Maturing a Minibinder Against a Nucleotidyltransferase Family Protein

The target is a nucleotidyltransferase family protein from Terriglobus sp., and the binder is a small protein of three helices.

Target sequence: MTHDRALQILREHEPDFKAKSVTHLRLFGSVARDEATNTSDVDVMVDFDPDLTLTLWEMSSVRLDLCDFLSTPVDLVREKTLKPHIRERALREAVLAF

Starting binder sequence: SRRRREALQLVEKVKIAFDEAIKNGEYDAQVSQLKSMPVADWYSSEIMSKFFDAITPQLRAYREYKAQ

Backbone model:
Amino acid sequence: MTHDRALQILREHEPDFKAKSVTHLRLFGSVARDEATNTSDVDVMVDFDPDLTLTLWEMSSVRLDLCDFLSTPVDLVREKTLKPHIRERALREAVLAF
Amino acid sequence: SRRRREALQLVEKVKIAFDEAIKNGEYDAQVSQLKSMPVADWYSSEIMSKFFDAITPQLRAYREYKAQ
């Protein structure tokens, strides 16, 4: 999965994700750095509406959509669940899809 | 740690319950249960990945059922 292709797909589906209370999606990791291989997962950071009580249903539904749209395994995380060192690195390389 | 073990036990219980619901055609009840389970802030990416792996086949089955 290339950097540009991943962003194109995520941006095309913005309405679908917004309908699920996603406010932002960011790429990070090897795809964001344009260093991904054929075996690389796509690292995606998600923001949800702060008024949403986030449940396993929403998180799993968004992750499944991402896997289907990208046709690639997705590692879906929220910024606040990352350890501080990893979070800081992820935020430095993050690319906003929307 | 105790939190990690409890989370992994919950993953297994959810998987078993969802598998049983599929056998009985009772998808809506199990989906309602997932909608009542908040994502804890301390859930690591490992724990979340195990949840995703455990329920992805069942979630796909549910989507197929709803599409009929």
């Amino acid at each position: 999965m290339t950097h540009d292709r991943a962003l194109q797909i995520l941006r095309e589906h913005e309405p679908d994700f917004k309908a699920k209370s996603v406010t932002h999606l960011r790429l990070f990791g090897s795809v964001a750095r344009d260093e991904a291989t054929n075996t690389s997962d796509v690292d995606v950071m998600v923001d949800f509406d702060p008024d949403l009580t986030l449940t396993l249903w929403e998180m799993s539904s968004v992750r499944l959509d991402l896997c289907d749209f990208l046709s690639t395994p997705v590692d879906l995380v929220r910024e606040k669940t990352l350890k501080p060192h990893i979070r800081e690195r992820a935020l430095r390389e993050a690319v906003l899809a929307f | 740690s105790r939190r990690r073990r409890e989370a992994l036990q919950l993953v297994e219980k959810v998987k078993i319950a969802f598998d049983e619901a599929i056998k009985n055609g009772e998808y809506d009840a199990q989906v309602s249960q997932l909608k009542s389970m908040p994502v804890a802030d301390w859930y690591s990416s490992e724990i979340m990945s195990k949840f995703f792996d455990a329920i992805t086949p069942q979630l796909r089955a549910y989507r197929e059922y709803k599409a009929q």

The structures, and the effect of every swap, were computed from modelled interfaces and not measured by experiment.

The first mutant carried Val39→Arg, in the loop between the binder's second and third helices. Val39 packed against the target's Leu54, Thr55 and Leu56, and its backbone hydrogen-bonded with the backbone of Leu54. Taken alone, this swap may well make the binder hold the target less tightly than the parent did, so the starting design stayed as the parent. In the model, Arg39 made only slight contact with Leu54, and the backbone bond was gone. A long, charged side chain probably suits this mostly greasy patch less well than a compact valine.

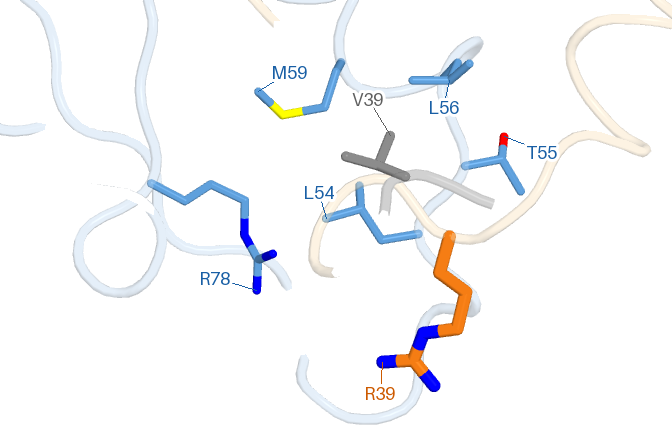
Val39→Arg on the binder, old side chain gray and new one orange, near target residues Leu54, Thr55, Leu56, Met59 and Arg78 in blue. In every panel, a dashed line is a polar contact in that particular model; only those that persist from model to model count as bonds in the text.

The next mutant carried Lys35→Tyr, on the binder's second helix, where Lys35 lay against the target's Trp57. By the model's reckoning, it was a weaker binder than the parent, which was kept. Tyr35 still packed on Trp57, added Leu56, and its backbone hydrogen-bonded to Thr55. Meanwhile the binder's Leu34 lost its contact with Trp57, and Met37 and Met48 lost theirs with Leu56. The bulkier ring may have cost more in neighboring contacts than it gained.

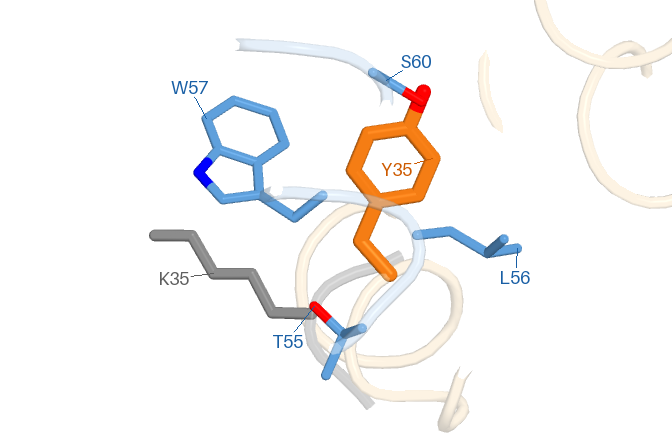
Lys35→Tyr on the binder, near target residues Thr55, Leu56, Trp57 and Ser60.

Lys35→Tyr was then paired with Met48→Leu. Met48, on the third helix, packed on the target's Leu56 and Met59. Had these swaps gone ahead, the parent would have remained the better predicted binder, so they were dropped. Tyr35 again packed on Trp57, but Leu48 only grazed Met59, and the binder's Asp41 lost its salt bridge with the target's Arg78. Leucine is shorter than methionine, which may explain its poorer reach, though the pair cannot show how much each swap mattered.

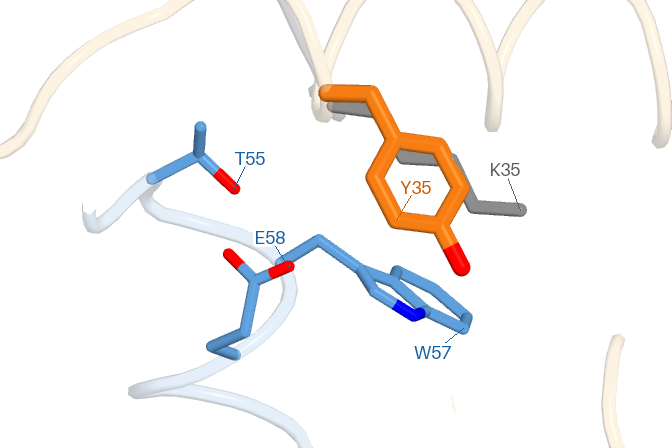
Lys35→Tyr, from the mutant that also carried Met48→Leu, near target residues Thr55, Trp57 and Glu58.

The next swap was Tyr43→Leu, in the same loop as Val39. Tyr43 made only light contact with the target's Leu56 and Thr81. With leucine there, predicted binding appeared unaffected, and the parent was retained. Leu43 touched Thr81 just as lightly. Elsewhere, Asp41 lost its salt bridges with Arg78 and Lys80, while the binder's Trp42 gained packing on Leu56 and Asp53 a salt bridge with Arg63. These gains may have offset the losses.

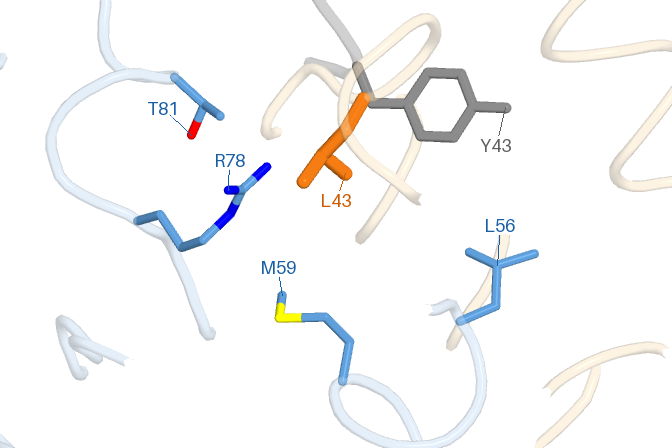
Tyr43→Leu on the binder, near target residues Leu56, Met59, Arg78 and Thr81.

Three swaps came together next: Val14→Ile and Glu20→Leu on the first helix, and Gln30→Ala on the second. None of the old residues had a steady contact with the target. Against the target, this mutant was predicted to perform better than the parent, and it became the new parent. Ile14 now packed on Leu56, which fits its slightly larger greasy side chain, while Leu20 and Ala30 still touched nothing steadily. Asp53 also gained a salt bridge with the target's Arg63, and Met48 lost its packing on Met59. The credit cannot be divided among the three.

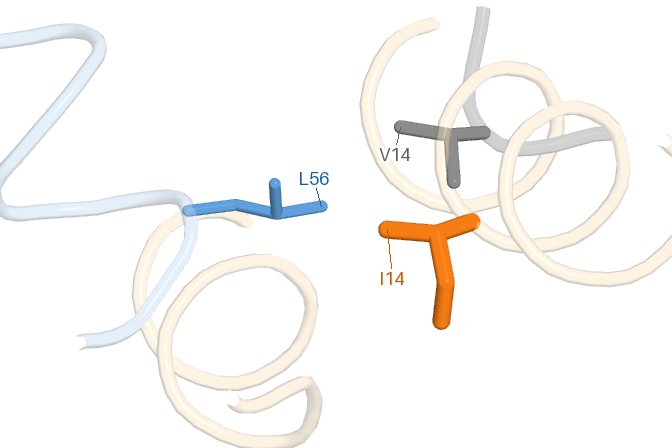
Val14→Ile on the binder, near target residue Leu56.

Onto that parent went Pro38→Tyr and Val39→Lys, side by side in the loop. Pro38 brushed the target's Leu54 and Thr55; Val39 made the packing and backbone contacts already described. Carrying both, the binder was probably weaker than the parent, and neither swap was kept. Tyr38 packed on Thr55, but Lys39 held no steady contact. As with arginine, a charged side chain at position 39 seems a poor match for this patch, although Tyr38 may have contributed to the result.

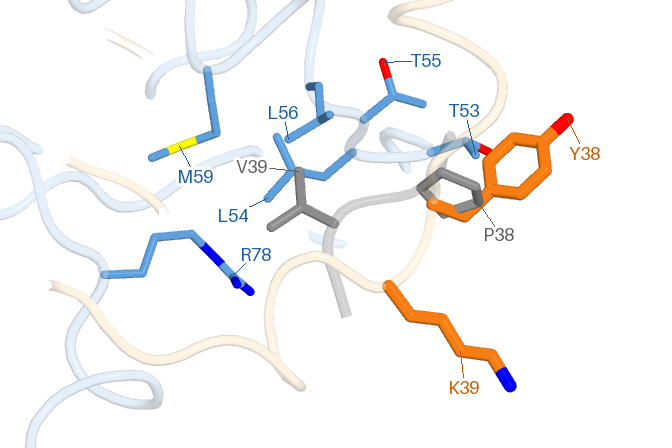
Pro38→Tyr and Val39→Lys on the binder, near target residues Thr53, Leu54, Thr55, Leu56, Met59 and Arg78.

Another loop mutant combined Ala40→Val with Ser44→His. Ala40 sat lightly beside the target's Arg78, and Ser44 had no steady contact. The mutant may well bind the target as tightly as the parent, which stayed in place. Val40 still only brushed Arg78, and His44 found no steady partner, so the interface offered little reason for a change.

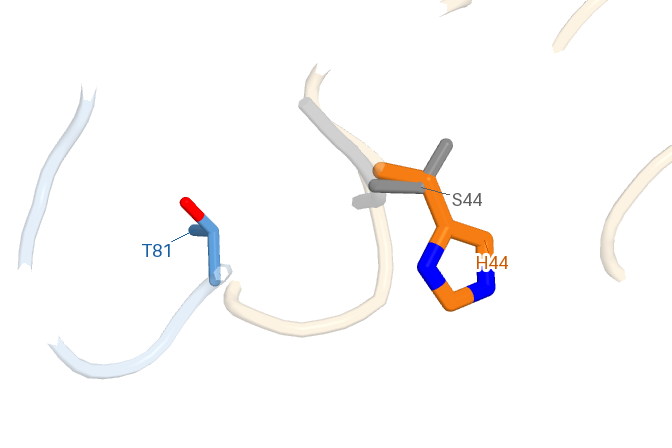
Ser44→His on the binder, near target residue Thr81.

Next came Gln33→Val, on the second helix, with Ser45→Pro, at the start of the third. Gln33 had no steady target contact, while Ser45 lightly touched Val77, Thr81 and Leu82. By the model's reckoning, this was a far stronger binder than the parent, and it took the parent's place. Pro45 packed firmly on Val77 and Thr81, and the binder's Thr56 gained a hydrogen bond to Arg63. Val33 still touched nothing steadily. Proline's nonpolar surface probably suits this spot better than a small polar serine, but the swaps were never separated.

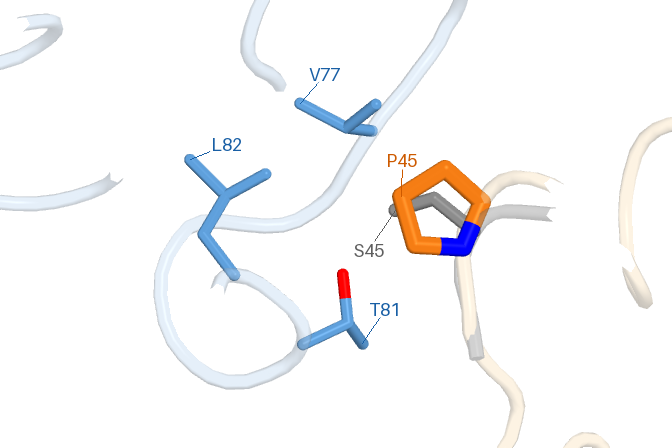
Ser45→Pro on the binder, near target residues Val77, Thr81 and Leu82.

Met37→Glu and Arg60→Tyr were then tried together. Met37, in the loop, packed on Leu56 and shared a backbone-to-backbone hydrogen bond with it. Arg60, on the third helix, packed on Leu64 and formed a salt bridge with Asp68. With both swaps in place, the parent was still the better predicted binder, so it was kept. Glu37 retained both kinds of contact with Leu56. Tyr60 packed on Leu64 and Asp68 and hydrogen-bonded to Asp68, but it could not replace the salt bridge, because tyrosine lacks arginine's positive charge. That loss may have mattered, as may the new charge at position 37.

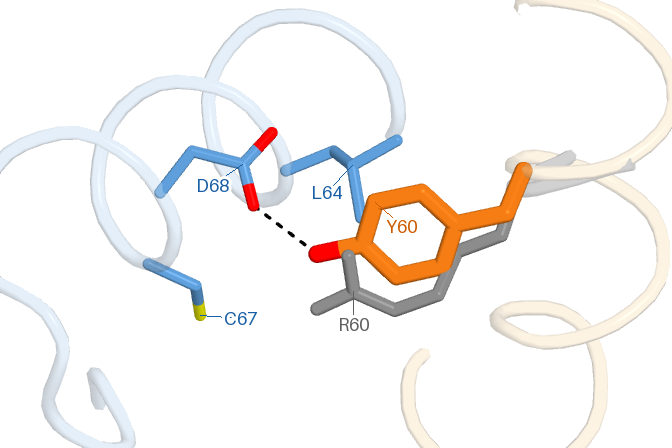
Arg60→Tyr on the binder, near target residues Leu64, Cys67 and Asp68.

The next pair was Val39→Tyr and Arg63→Ile. Val39 kept its place against Leu54 and Thr55. Arg63, on the third helix, packed on Leu64, formed salt bridges with Asp65 and Asp68, and hydrogen-bonded to the backbone of Ser61. In the presence of both swaps, predicted binding appeared greatly diminished, and the parent was unchanged. Tyr39 kept the backbone bond and packed more widely, reaching Leu56, Met59 and Arg78. Ile63, however, kept only Leu64. The missing positive charge beside two acidic residues is a likely cause, though the pair leaves tyrosine's share unknown.

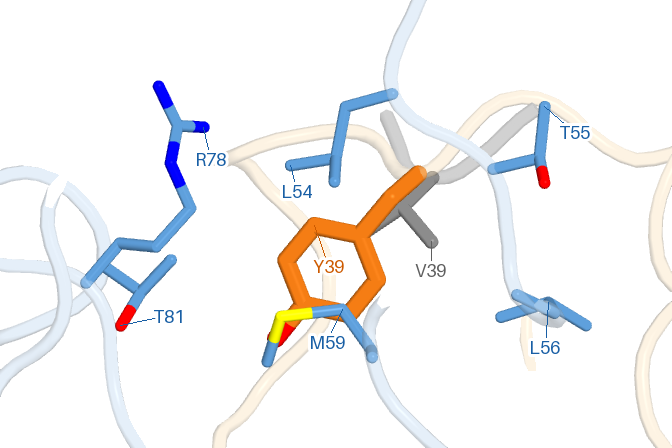
Val39→Tyr on the binder, near target residues Leu54, Thr55, Leu56, Met59, Arg78 and Thr81.

Gln58→Leu was tried alone. Gln58 is on the third helix and had no steady contact with the target. Against the target, the mutant was predicted to perform better than the parent, and it was carried forward. Leu58 touched nothing on the target either. The binder's Phe52 gained packing on Leu76, but the contacts do not show how the swap brought that about.

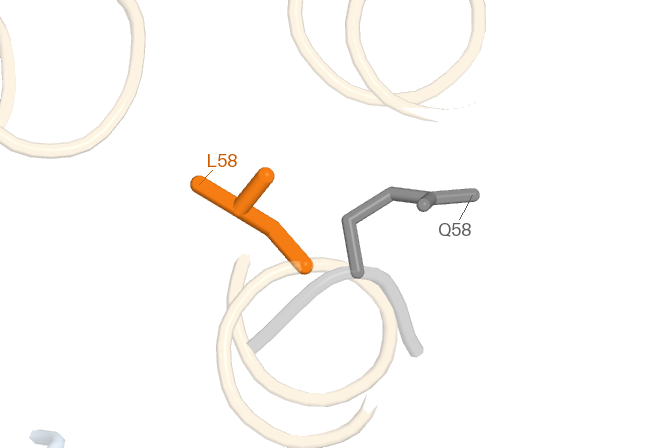
Gln58→Leu on the binder, with no target residue close enough to be drawn.

Val31→Ile, on the second helix, was paired with Ala40→Pro in the loop. Val31 packed on Trp57, and the backbone of Ala40 hydrogen-bonded to Arg78. Carrying both, the binder was probably no different from the parent, which remained. Ile31 still packed on Trp57 and the backbone of Pro40 still bonded to Arg78, in keeping with so small a change in character.

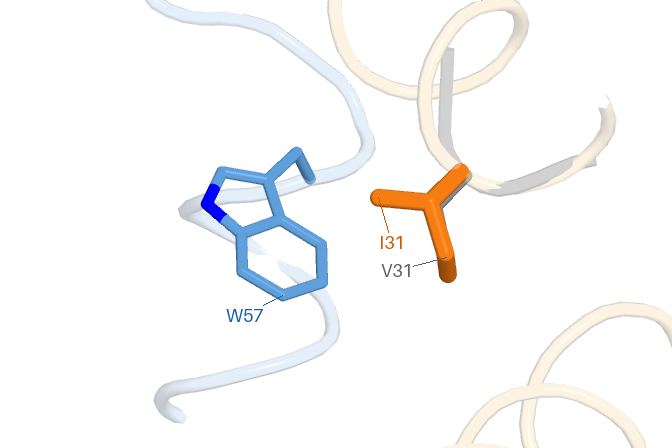
Val31→Ile on the binder, near target residue Trp57.

Ile55→Thr changed a third-helix residue that packed on Leu56 and Ser60. This mutant may well bind the target as tightly as the parent, and the parent was kept. Thr55 gave up the greasy packing but hydrogen-bonded to Ser60, and the binder's Leu34 gained a backbone-to-backbone bond with Trp57. A polar contact may have made up for the lost packing.

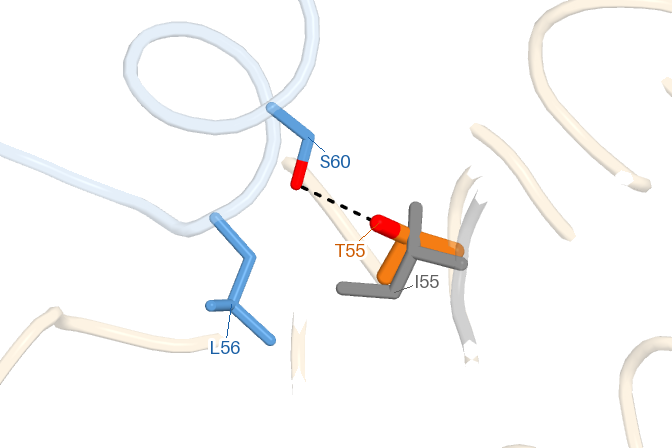
Ile55→Thr on the binder, near target residues Leu56 and Ser60.

Tyr43→Phe came with Phe51→Gln. Tyr43 only skimmed Thr81, while Phe51, on the third helix, packed on Leu56. By the model's reckoning, the mutant was a weaker binder than the parent, and it was set aside. Phe43 touched Thr81 as lightly as before, but Gln51 barely met Leu56. Swapping an aromatic ring for a polar side chain against a leucine probably did the harm, though the two swaps were not tested apart.

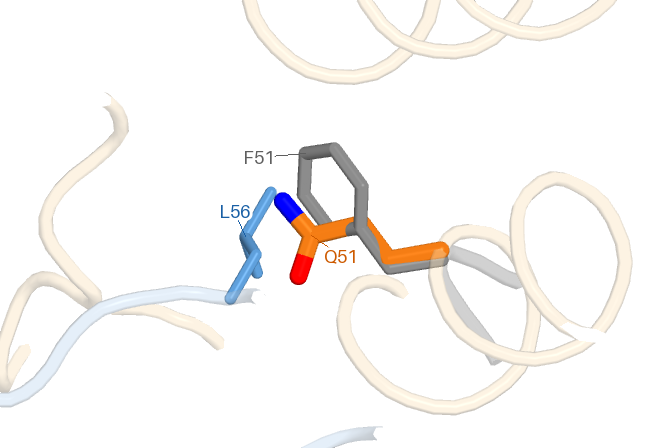
Phe51→Gln on the binder, near target residue Leu56.

Three swaps followed together: Met37→Lys, Met48→Lys and Arg60→Asp. Met37 packed on and bonded with Leu56, Met48 packed on Met59, and Arg60 packed on Leu64 and paired with Asp68. Had they gone ahead, the parent would have been by far the better predicted binder, so it stayed. Lys37 kept its contacts, but Lys48 left Met59 for light touches on Asp75, Leu76 and Val77, and Asp60 barely reached Leu64. Pro45 also lost its packing on Val77 and Thr81. Putting an acid near Asp68 invites repulsion, one plausible cause among several.

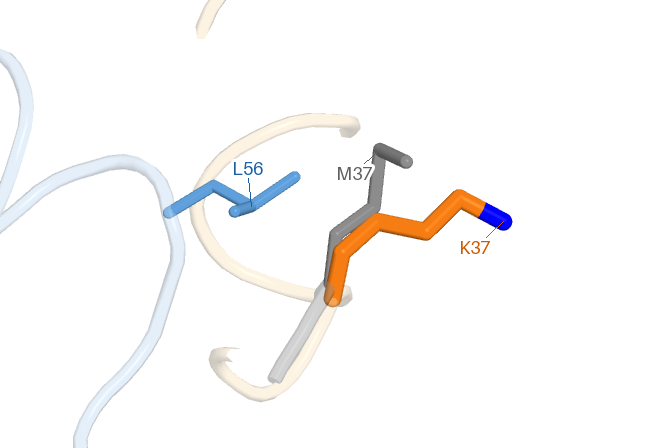
Met37→Lys on the binder, near target residue Leu56.

Leu59→Met altered a third-helix residue that packed on Trp57, Ser60 and Leu64. In its presence, predicted binding appeared unaffected, and the parent was not replaced. Met59 kept Trp57 and Ser60 and exchanged Leu64 for Ser61, as might be expected of two nonpolar side chains of similar size.

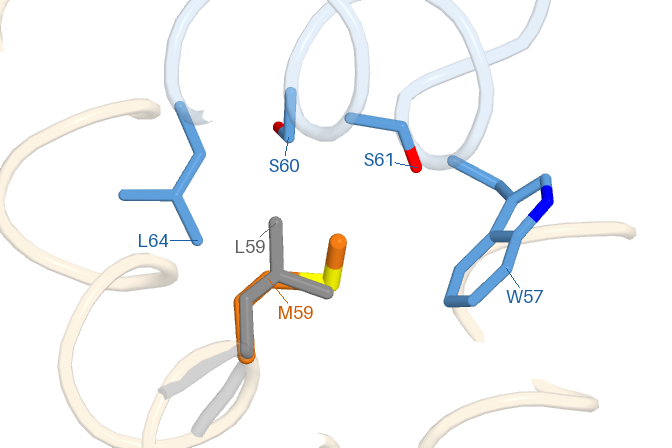
Leu59→Met on the binder, near target residues Trp57, Ser60, Ser61 and Leu64.

The best design overall was therefore the Gln58→Leu mutant, which also carried Val14→Ile, Glu20→Leu, Gln30→Ala, Gln33→Val and Ser45→Pro. It was predicted to bind far better than the starting design.

Final binder sequence: SRRRREALQLVEKIKIAFDLAIKNGEYDAAVSVLKSMPVADWYSPEIMSKFFDAITPLLRAYREYKAQ

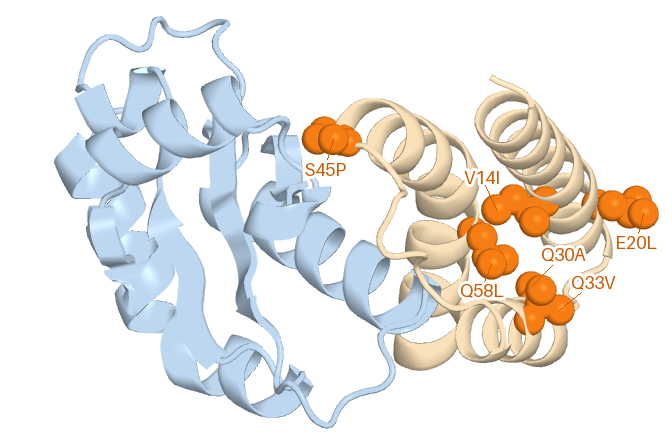
The whole final complex, target pale blue and binder pale orange, with the side chains that differ from the start shown as orange spheres.

The predictions favor a binder that meets this target with a greasy center and well-placed charges. Around the target's Leu56, Trp57 and Met59, they favor nonpolar side chains at positions 31, 34, 37, 48, 51 and 59. Isoleucine at 31 and methionine at 59 looked tolerable, whereas polar or charged replacements at 37, 48 and 51 appeared only in weaker predicted mutants, always alongside other swaps. Position 35 is an exception to the greasy rule: lysine was favored there, and tyrosine fared worse both alone and with a partner.

In the loop, valine at 39 is the safest choice. Arginine was predicted to be worse by itself, and lysine and tyrosine were worse in company. Proline at 45 is promising against Val77 and Thr81, though its benefit was never separated from that of Val33.

The target's Asp65 and Asp68 call for positive side chains, met by Arg60 and Arg63; every mutant that removed one was predicted to be weaker, though never through that swap alone. Asp41 answers the target's positive Arg78 and Lys80, but it was never varied. Positions 43 and 55 appear more forgiving. Finally, Leu58 shows that a swap may improve the prediction without touching the target, so residues away from the interface deserve testing too.